A binder at this site had to cover a largely nonpolar surface, rich in methionine, leucine and glycine, while accommodating the charged side chains around it. The surface belongs to a bacterial protein containing a NifU C-terminal domain, a family involved in iron-sulfur cluster assembly, and is formed by helices and a cysteine-bearing loop.

Target sequence: MDKASVDKVLDEQIRPRLMMDGGNIELVEVKGNKVYVKLQGACGCCPGAQMTLKMGVERVLRQEFPELEEVIAV

Starting minibinder, 81 residues: GGSFEETEELEEKQIKLFLEETFRARNEKALRKLIRYMILFRGPEEAFYMIDYSIKDEEMRETLLAYLKEEDAFLKRIKNQ

Backbone model:
């Protein structure tokens, strides 16, 4: 999986959901089977909420990229 | 083999722990945000079932479900604009 194809899935499947919350996601890089993102939600100091969002993103990406190992929030 | 169902069970267990920990910390803002992400990525019906099924403390469960109702209404209002 490469950065362009991952970013397309983010645009189609993830960013619309995040925009409903006033948030966004920046694709920083794809290295091997790991995807590095910057998550912007309304509450940046909420670890449980950030982890729940991260799991939601992984769930969507794994549908398209079954080889996905992990989404890493930077 | 059972990896899909095992992943789903692990995620549900983790979300339950996050809900409980955040509730005990008395962080309403974080709790509402956590619930909102449950709605956005699993839908309001599944978010309801996860809370109703896994949160055994009646007072905690009622509080979380009340927040769920409010966050769902907010998101539906934004979606219709």
């Amino acid at each position: 999986m490469d950065k362009a194809s991952v970013d397309k899935v983010l645009d189609e499947q993830i960013r619309p959901r995040l925009m409903m919350d006033g948030g966004n996601i920046e694709l920083v890089e794809v290295k091997g089977n790991k995807v590095y993102v910057k998550l912007q939600g309304a509450c940046g100091c909420c670890p449980g909420a950030q982890m729940t969002l991260k799991m939601g993103v992984e769930r969507v990406l794994r549908q398209e990229f079954p080889e996905l190992e992990e989404v890493i929030a930077v | 083999g059972g990896s899909f169902e095992e992943t789903e069970e692990l995620e549900e267990k983790q979300i339950k722990l996050f809900l409980e920990e955040t509730f005990r910390a008395r962080n309403e803002k974080a709790l509402r945000k956590l619930i909102r992400y449950m709605i956005l990525f699993r839908g309001p019906e599944e978010a309801f079932y996860m809370i109703d099924y896994s949160i055994k403390d009646e007072e905690m469960r009622e509080t979380l479900l009340a927040y769920l109702k409010e966050e769902d209404a907010f998101l539906k209002r934004i979606k219709n604009q």

In the starting model, binder helix 2 ran across the site, from target C46 to target R17 and V60. Helix 1 lay against target M55 and R59, and helix 4 reached target M20. Every structure and outcome here reflects a computed view of the interface, with no laboratory measurement behind it. Each variant carried one or more replacements in the binder and was compared with the working design, the best one found up to that point.

## Variant 1: R42→K

R42→K was strongly disfavored by the calculation. Binder R42, on helix 2, had rested against target R59 despite their like charges, and with lysine no reliable complex was modelled. Arginines can stack their flat guanidinium groups, which lysine cannot imitate. That may explain why keeping the charge was insufficient.

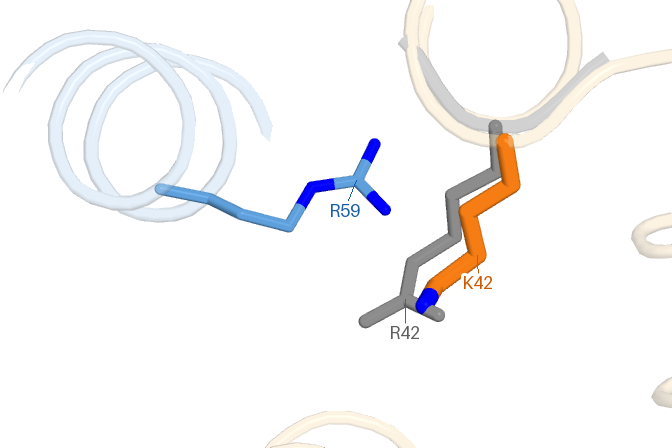
R42→K beside target R59, with the old side chain in gray, the new one in orange and target residues in blue. Each close-up shows one of several predicted models, with close polar atoms joined by dashes; the discussion ignores those that don't recur across predictions.

## Variant 2: A30→L/F41→L

With A30→L/F41→L, predicted affinity decreased sharply. Both positions lay on helix 2, where A30 had touched target C46 and F41 had sat among target R17, L18, L53, G56, V57 and V60. The variant had no dependable placement. Leucine might have crowded the cysteine loop at one position or underfilled the hydrophobic pocket at the other.

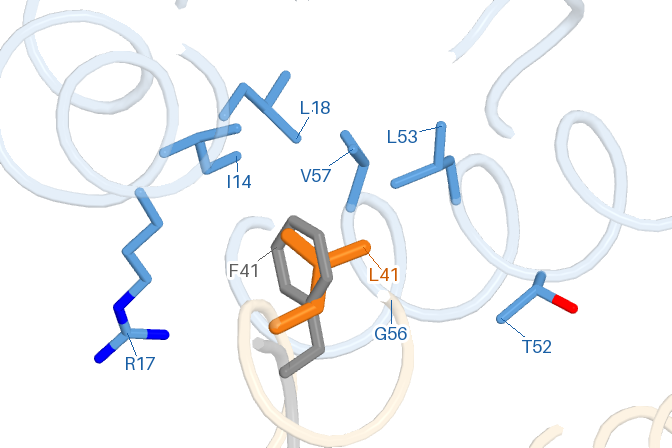
F41→L among target I14, R17, L18, T52, L53, G56 and V57.

## Variant 3: E8→Y/L75→I

The predicted effect of E8→Y/L75→I was strongly negative. On helix 1, E8 had formed a salt bridge with target R59, which uncharged tyrosine could not reproduce. On helix 4, L75 had lain against target M20, and isoleucine moved its branch point closer to the backbone. No credible complex emerged, and the two effects could not be separated.

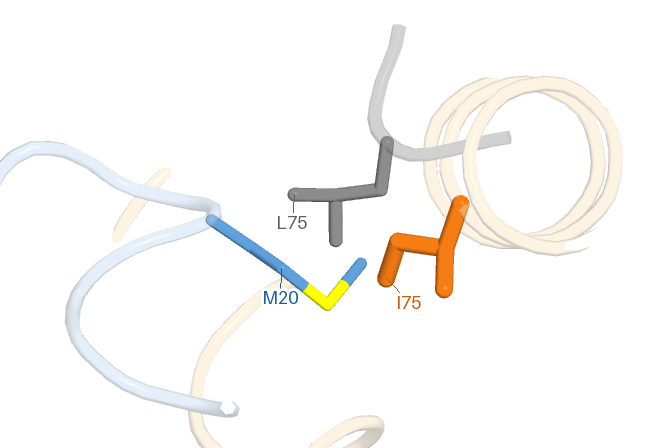
L75→I next to target M20.

## Variant 4: R36→Y/L40→E

R36→Y/L40→E was predicted to impair binding severely. In helix 2, R36 had made a salt bridge with target D21, while L40 had contacted target M20 and hydrogen-bonded through its backbone to target R17. The variant could not be positioned with confidence. Losing a positive charge and adding a negative one near target D21 was a plausible cause, as was losing the leucine's nonpolar surface.

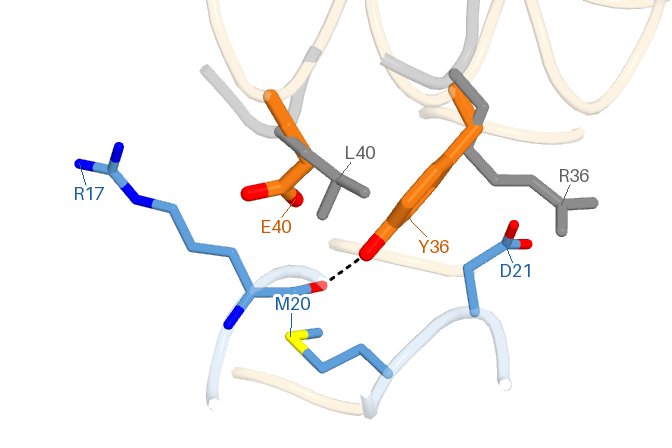
R36→Y/L40→E with target R17, M20 and D21.

## Variant 5: L34→W

L34→W was predicted to be highly deleterious. Binder L34, on helix 2, had fitted against target G48, A49 and T52, and tryptophan left the binding arrangement unresolved. Such small target residues let a partner helix approach closely, so a large indole ring probably had too little room.

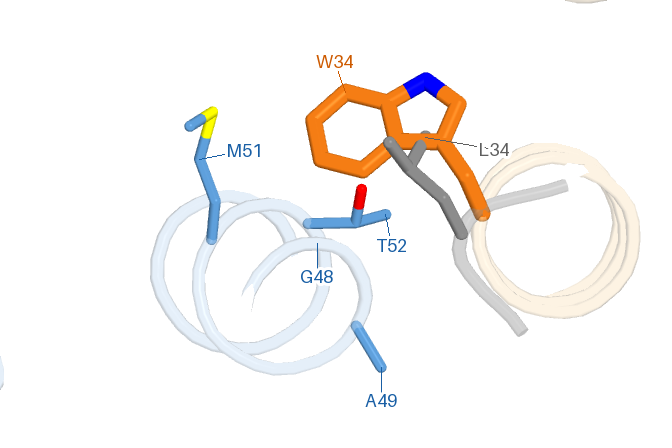
L34→W facing target G48, A49, M51 and T52.

## Variant 6: F18→T

Predicted affinity decreased with F18→T. From helix 1, the phenylalanine had spanned target G48, M51 and M55, whereas threonine reached only G48. New contacts from binder Q14 to target M51 and from binder K33 to target C45 apparently did not compensate. Flexible methionines pack well around an aromatic ring, and a short polar side chain offered them little.

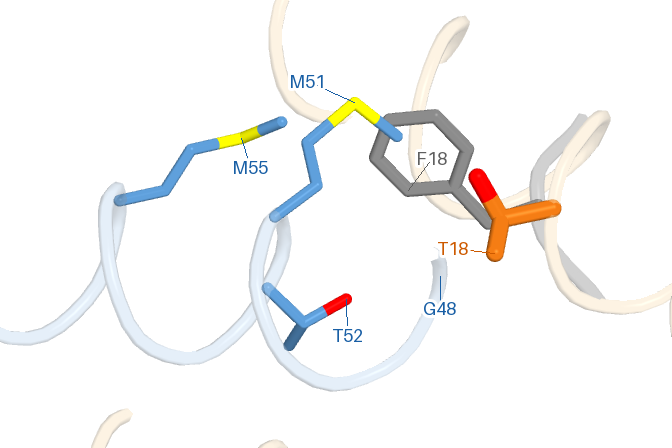
F18→T near target G48, M51, T52 and M55.

## Variant 7: K29→R/L34→I

K29→R/L34→I was favored by the calculation and became the working design. At position 29 of helix 2, a faint contact with target C43 gave way to an equally faint one with target C45. I34 kept the leucine's partners, target G48, A49 and T52, with the same volume in a different shape. These similar contacts did not explain the gain, and neither replacement could be credited alone.

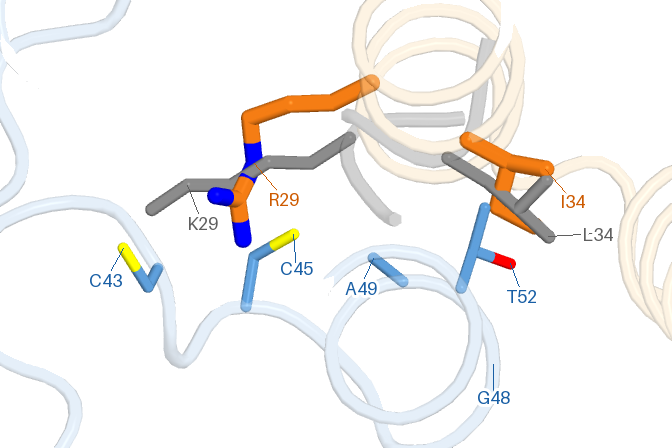
K29→R/L34→I with target C43, C45, G48, A49 and T52.

## Variant 8: I34→F

For I34→F, the predicted effect was large and negative. Isoleucine had nestled against target G48, A49 and T52, but phenylalanine yielded no trustworthy complex. Together with the tryptophan result, this suggested that the space suited a medium-sized aliphatic side chain and could not take a rigid aromatic ring.

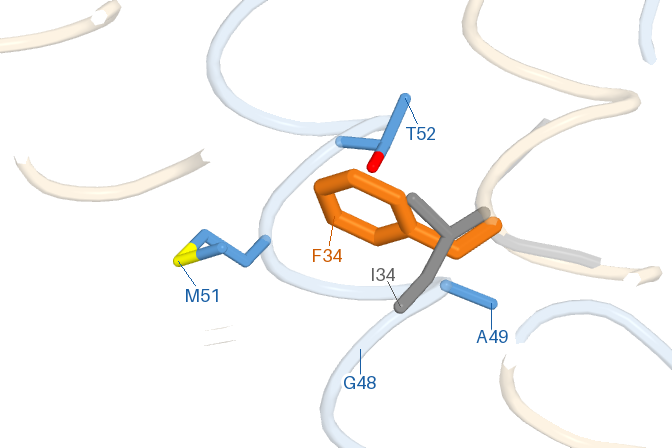
I34→F opposite target G48, A49, M51 and T52.

## Variant 9: A30→G

A30→G was predicted to be beneficial and was carried forward. The alanine had pressed on target C46, whereas glycine only brushed target C45, C46 and A49. Glycine usually costs some helix stability, but removing the methyl group may have let helix 2 settle more comfortably beside the cysteine loop. The light contacts alone did not establish this.

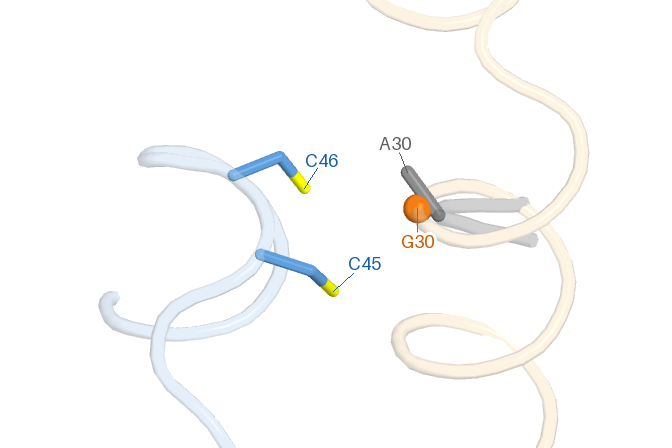
A30→G beside target C45 and C46.

## Variant 10: L75→H

The calculation strongly disfavored L75→H. Leucine had packed against target M20, while the more polar histidine held no consistent contact with the target. Binder L40 also lost target M20, and binder Y37 lost its hydrogen bond and packing with target D21, although binder F41 gained target I14. The leucine thus seemed to help seat this whole edge of the interface.

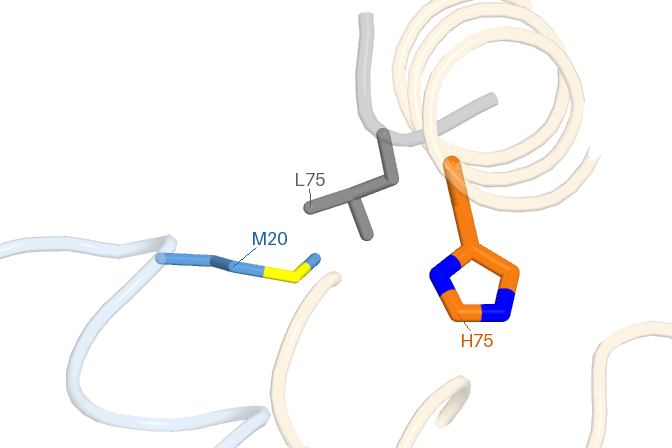
L75→H next to target M20.

## Variant 11: K33→D/M38→A

K33→D/M38→A lowered predicted affinity greatly. In helix 2, K33 had formed a salt bridge with target D21, whereas aspartate merely grazed target C43 and A49. Position 38 stayed in marginal contact with target T52. Binder Y37 stopped packing against target D21 and binder L40 against target M20, while binder F41 picked up target I14. The charge reversal was the likelier cause, though shortening M38 could have contributed.

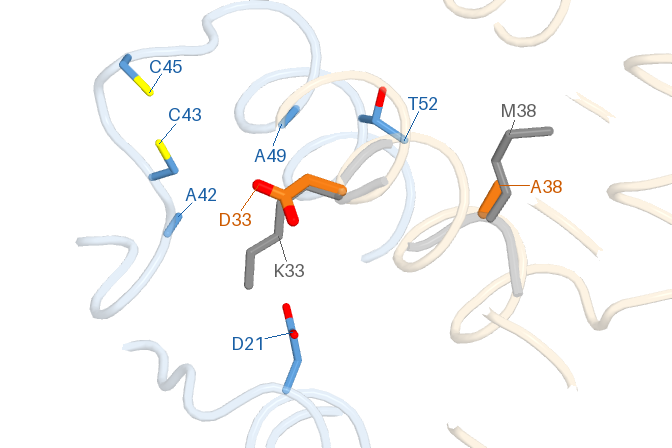
K33→D/M38→A with target D21, A42, C43, C45, A49 and T52.

## Variant 12: F41→E

F41→E was predicted to be severely deleterious. The ring had occupied the pocket lined by target L18, L53, G56, V57 and V60, with target R17 alongside, and glutamate gave no convincing placement. Burying a carboxylate among nonpolar groups is costly, and the nearby arginine apparently could not offset the loss of aromatic packing.

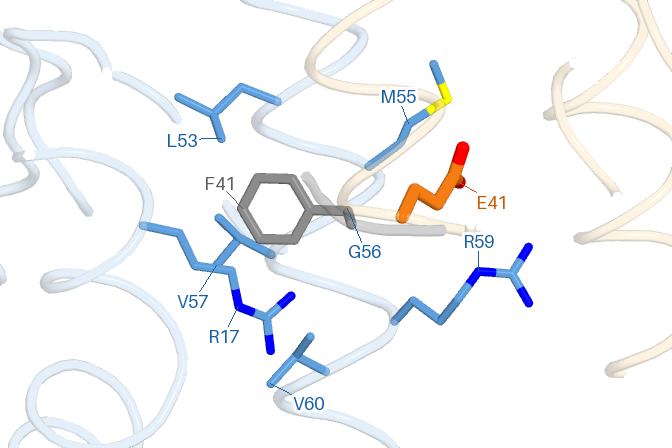
F41→E among target R17, L53, M55, G56, V57, R59 and V60.

## Variant 13: E8→H/R36→L

E8→H/R36→L had a strongly negative predicted effect. Both salt bridges disappeared: H8 had no stable partner where glutamate had paired with target R59, and L36 touched target D21 without complementing its charge. Binder Y37 lost its hold on target D21, and binder K79 contacted target M20 while L40 no longer did. Either missing ion pair could have driven the decline.

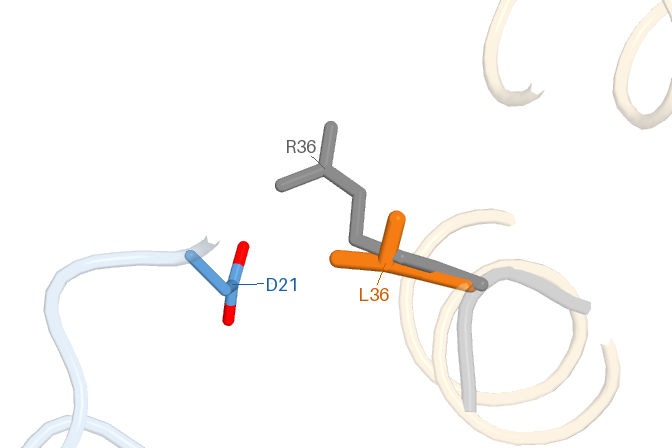
R36→L beside target D21.

## Variant 14: K33→G

Predicted affinity fell steeply with K33→G. The salt bridge to target D21 was gone, leaving only a slight touch on target A49. Binder L40 and L75 both lost target M20, while binder Y37 gained target T52. Since this replacement stood alone, it showed that the lysine mattered even without a charge reversal, probably through its ion pair, although glycine may also have loosened the helix.

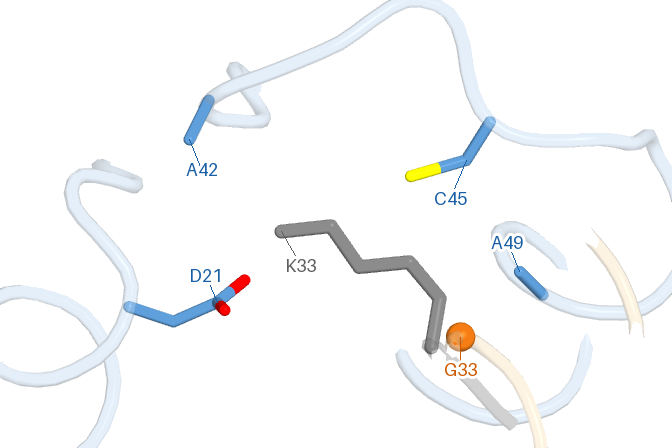
K33→G with target D21, A42, C45 and A49.

## Variant 15: Y37→V/L75→R

Y37→V/L75→R was heavily disfavored by the calculation. Y37, on helix 2, had hydrogen-bonded to target D21 and packed against it and target A49 and L53. Valine lacked both the reach and the hydroxyl, while arginine put a charge where L75 had met target M20. No reliable complex was obtained, and either replacement might have been responsible.

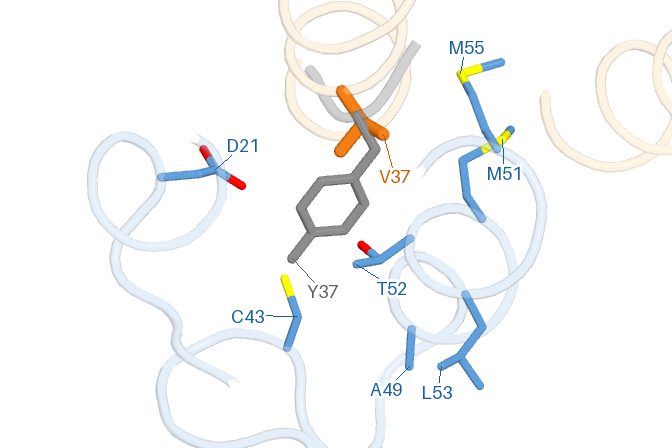
Y37→V near target D21, C43, A49, M51, T52, L53 and M55.

## Variant 16: R29→Q/R36→H

R29→Q/R36→H was predicted to impair binding greatly. R29 had by then settled against target C45, but glutamine kept no regular contact. H36 still touched target D21, with a hydrogen bond in place of the salt bridge. Binder K33 lost its packing on that aspartate, and binder Y37 lost both packing and hydrogen bond. A shorter, mostly neutral donor seemed a poor substitute for arginine, though position 29 may have shared the blame.

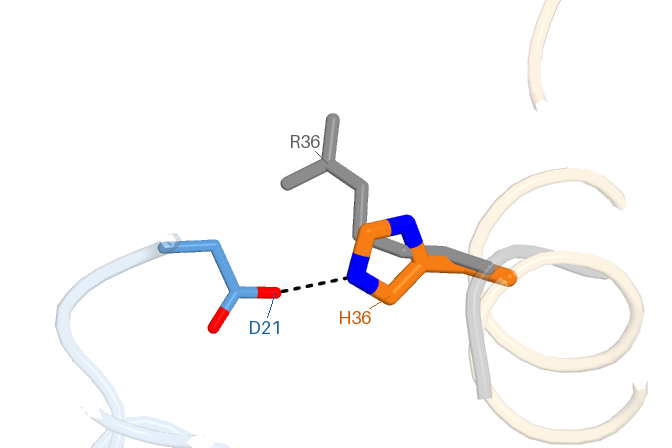
R36→H beside target D21.

## Variant 17: T22→N/L75→I

The predicted effect of T22→N/L75→I was negative. Position 22, on helix 1, remained barely in reach of target C46. I75 only skimmed target M20, where leucine had packed against it, and binder K79 gained a contact with that methionine. This suggested that shape mattered at position 75 as well as hydrophobicity, but an effect of the asparagine could not be excluded.

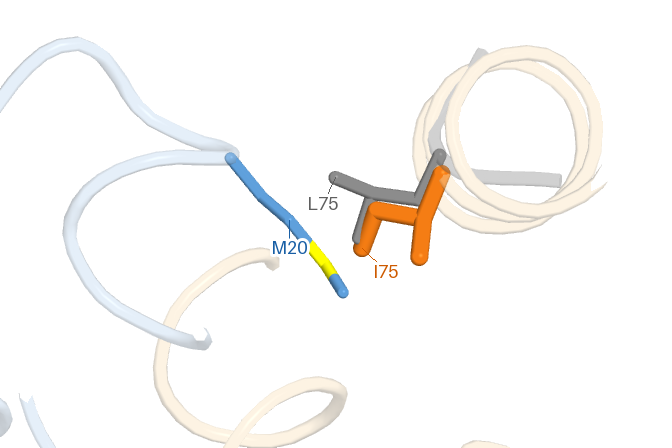
L75→I against target M20.

## Variant 18: Q14→K/I78→V

With Q14→K/I78→V, predicted affinity increased, and both replacements were kept. On helix 1, K14 lay against target M55 as glutamine had, presumably through its hydrocarbon stem. On helix 4, V78 packed against target M20, which the larger isoleucine had hardly reached. A closer fit there was a possible explanation, but neither replacement was tested separately.

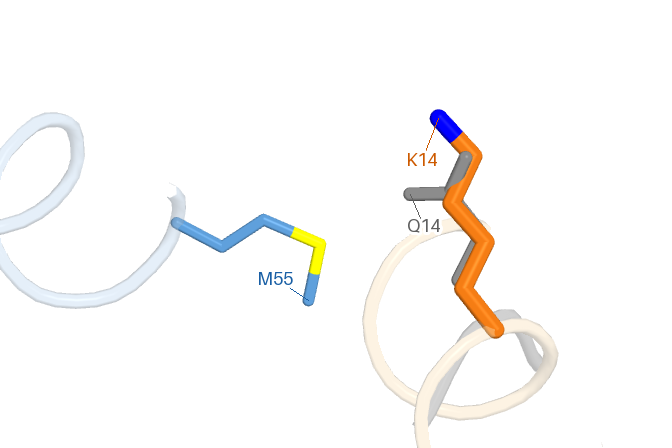
Q14→K beside target M55.

## Variant 19: F18→L/F41→N

F18→L/F41→N was predicted to be highly deleterious. It removed the ring covering target G48, M51 and M55 along with the ring in the pocket around target L18, L53 and V57, and no dependable complex remained. A small polar amide seemed especially ill suited to that pocket, although the leucine's share of the loss was unknown.

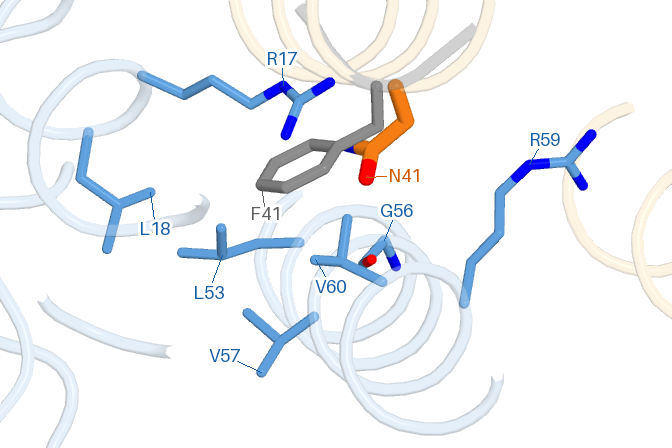
F41→N, laid onto the earlier design's pose, with target R17, L18, L53, G56, V57, R59 and V60.

## The resulting design

The best design overall was variant 18, carrying Q14→K/K29→R/A30→G/L34→I/I78→V. Its interface was modelled with confidence, and the calculation favored it by a wide margin over the start.

Final sequence: GGSFEETEELEEKKIKLFLEETFRARNERGLRKIIRYMILFRGPEEAFYMIDYSIKDEEMRETLLAYLKEEDAFLKRVKNQ

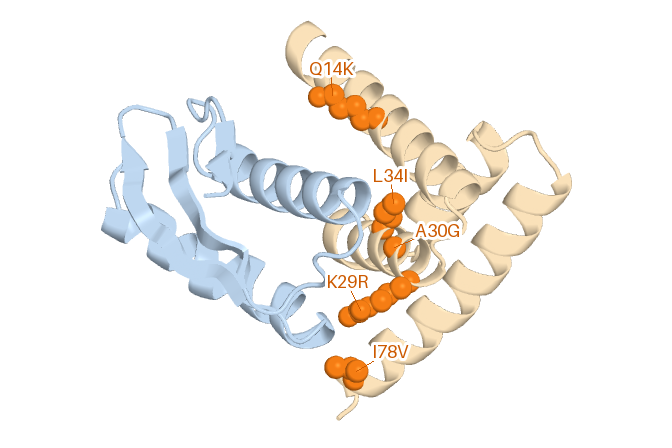
The whole final complex, with the target in pale blue, the binder in pale orange and side chains that differ from the start as orange spheres.

## What the predictions favored

The predictions favored a hydrophobic center with aromatic rings in specific places. Binder F41 filled the pocket around target L18, L53, V57 and V60, and binder F18 covered target M51 and M55. Every variant that gave up either ring fared worse. Over target G48, A49 and T52, binder position 34 called for isoleucine or leucine, with aromatics to be avoided. Beside the target's cysteine loop, glycine was preferred to alanine at binder position 30, and R29 supplied a contact.

Around this center, the favored designs met the target's charges. Target D21 was held by the positive side chains of binder K33 and R36 and the hydroxyl of Y37, and variants that neutralized or reversed those charges were disfavored. Target R59 paired with binder E8 and E11 and lay against R42, where even lysine was a poor substitute. Of these charged positions, only 33 and 42 were tested alone.

Target M20 was best served by nonpolar side chains, namely binder L40, L75 and V78, with leucine the preferred residue at position 75. Overall, the predictions favored keeping the rings and ion pairs, keeping polar groups out of the hydrophobic contacts, and making small adjustments of shape around them.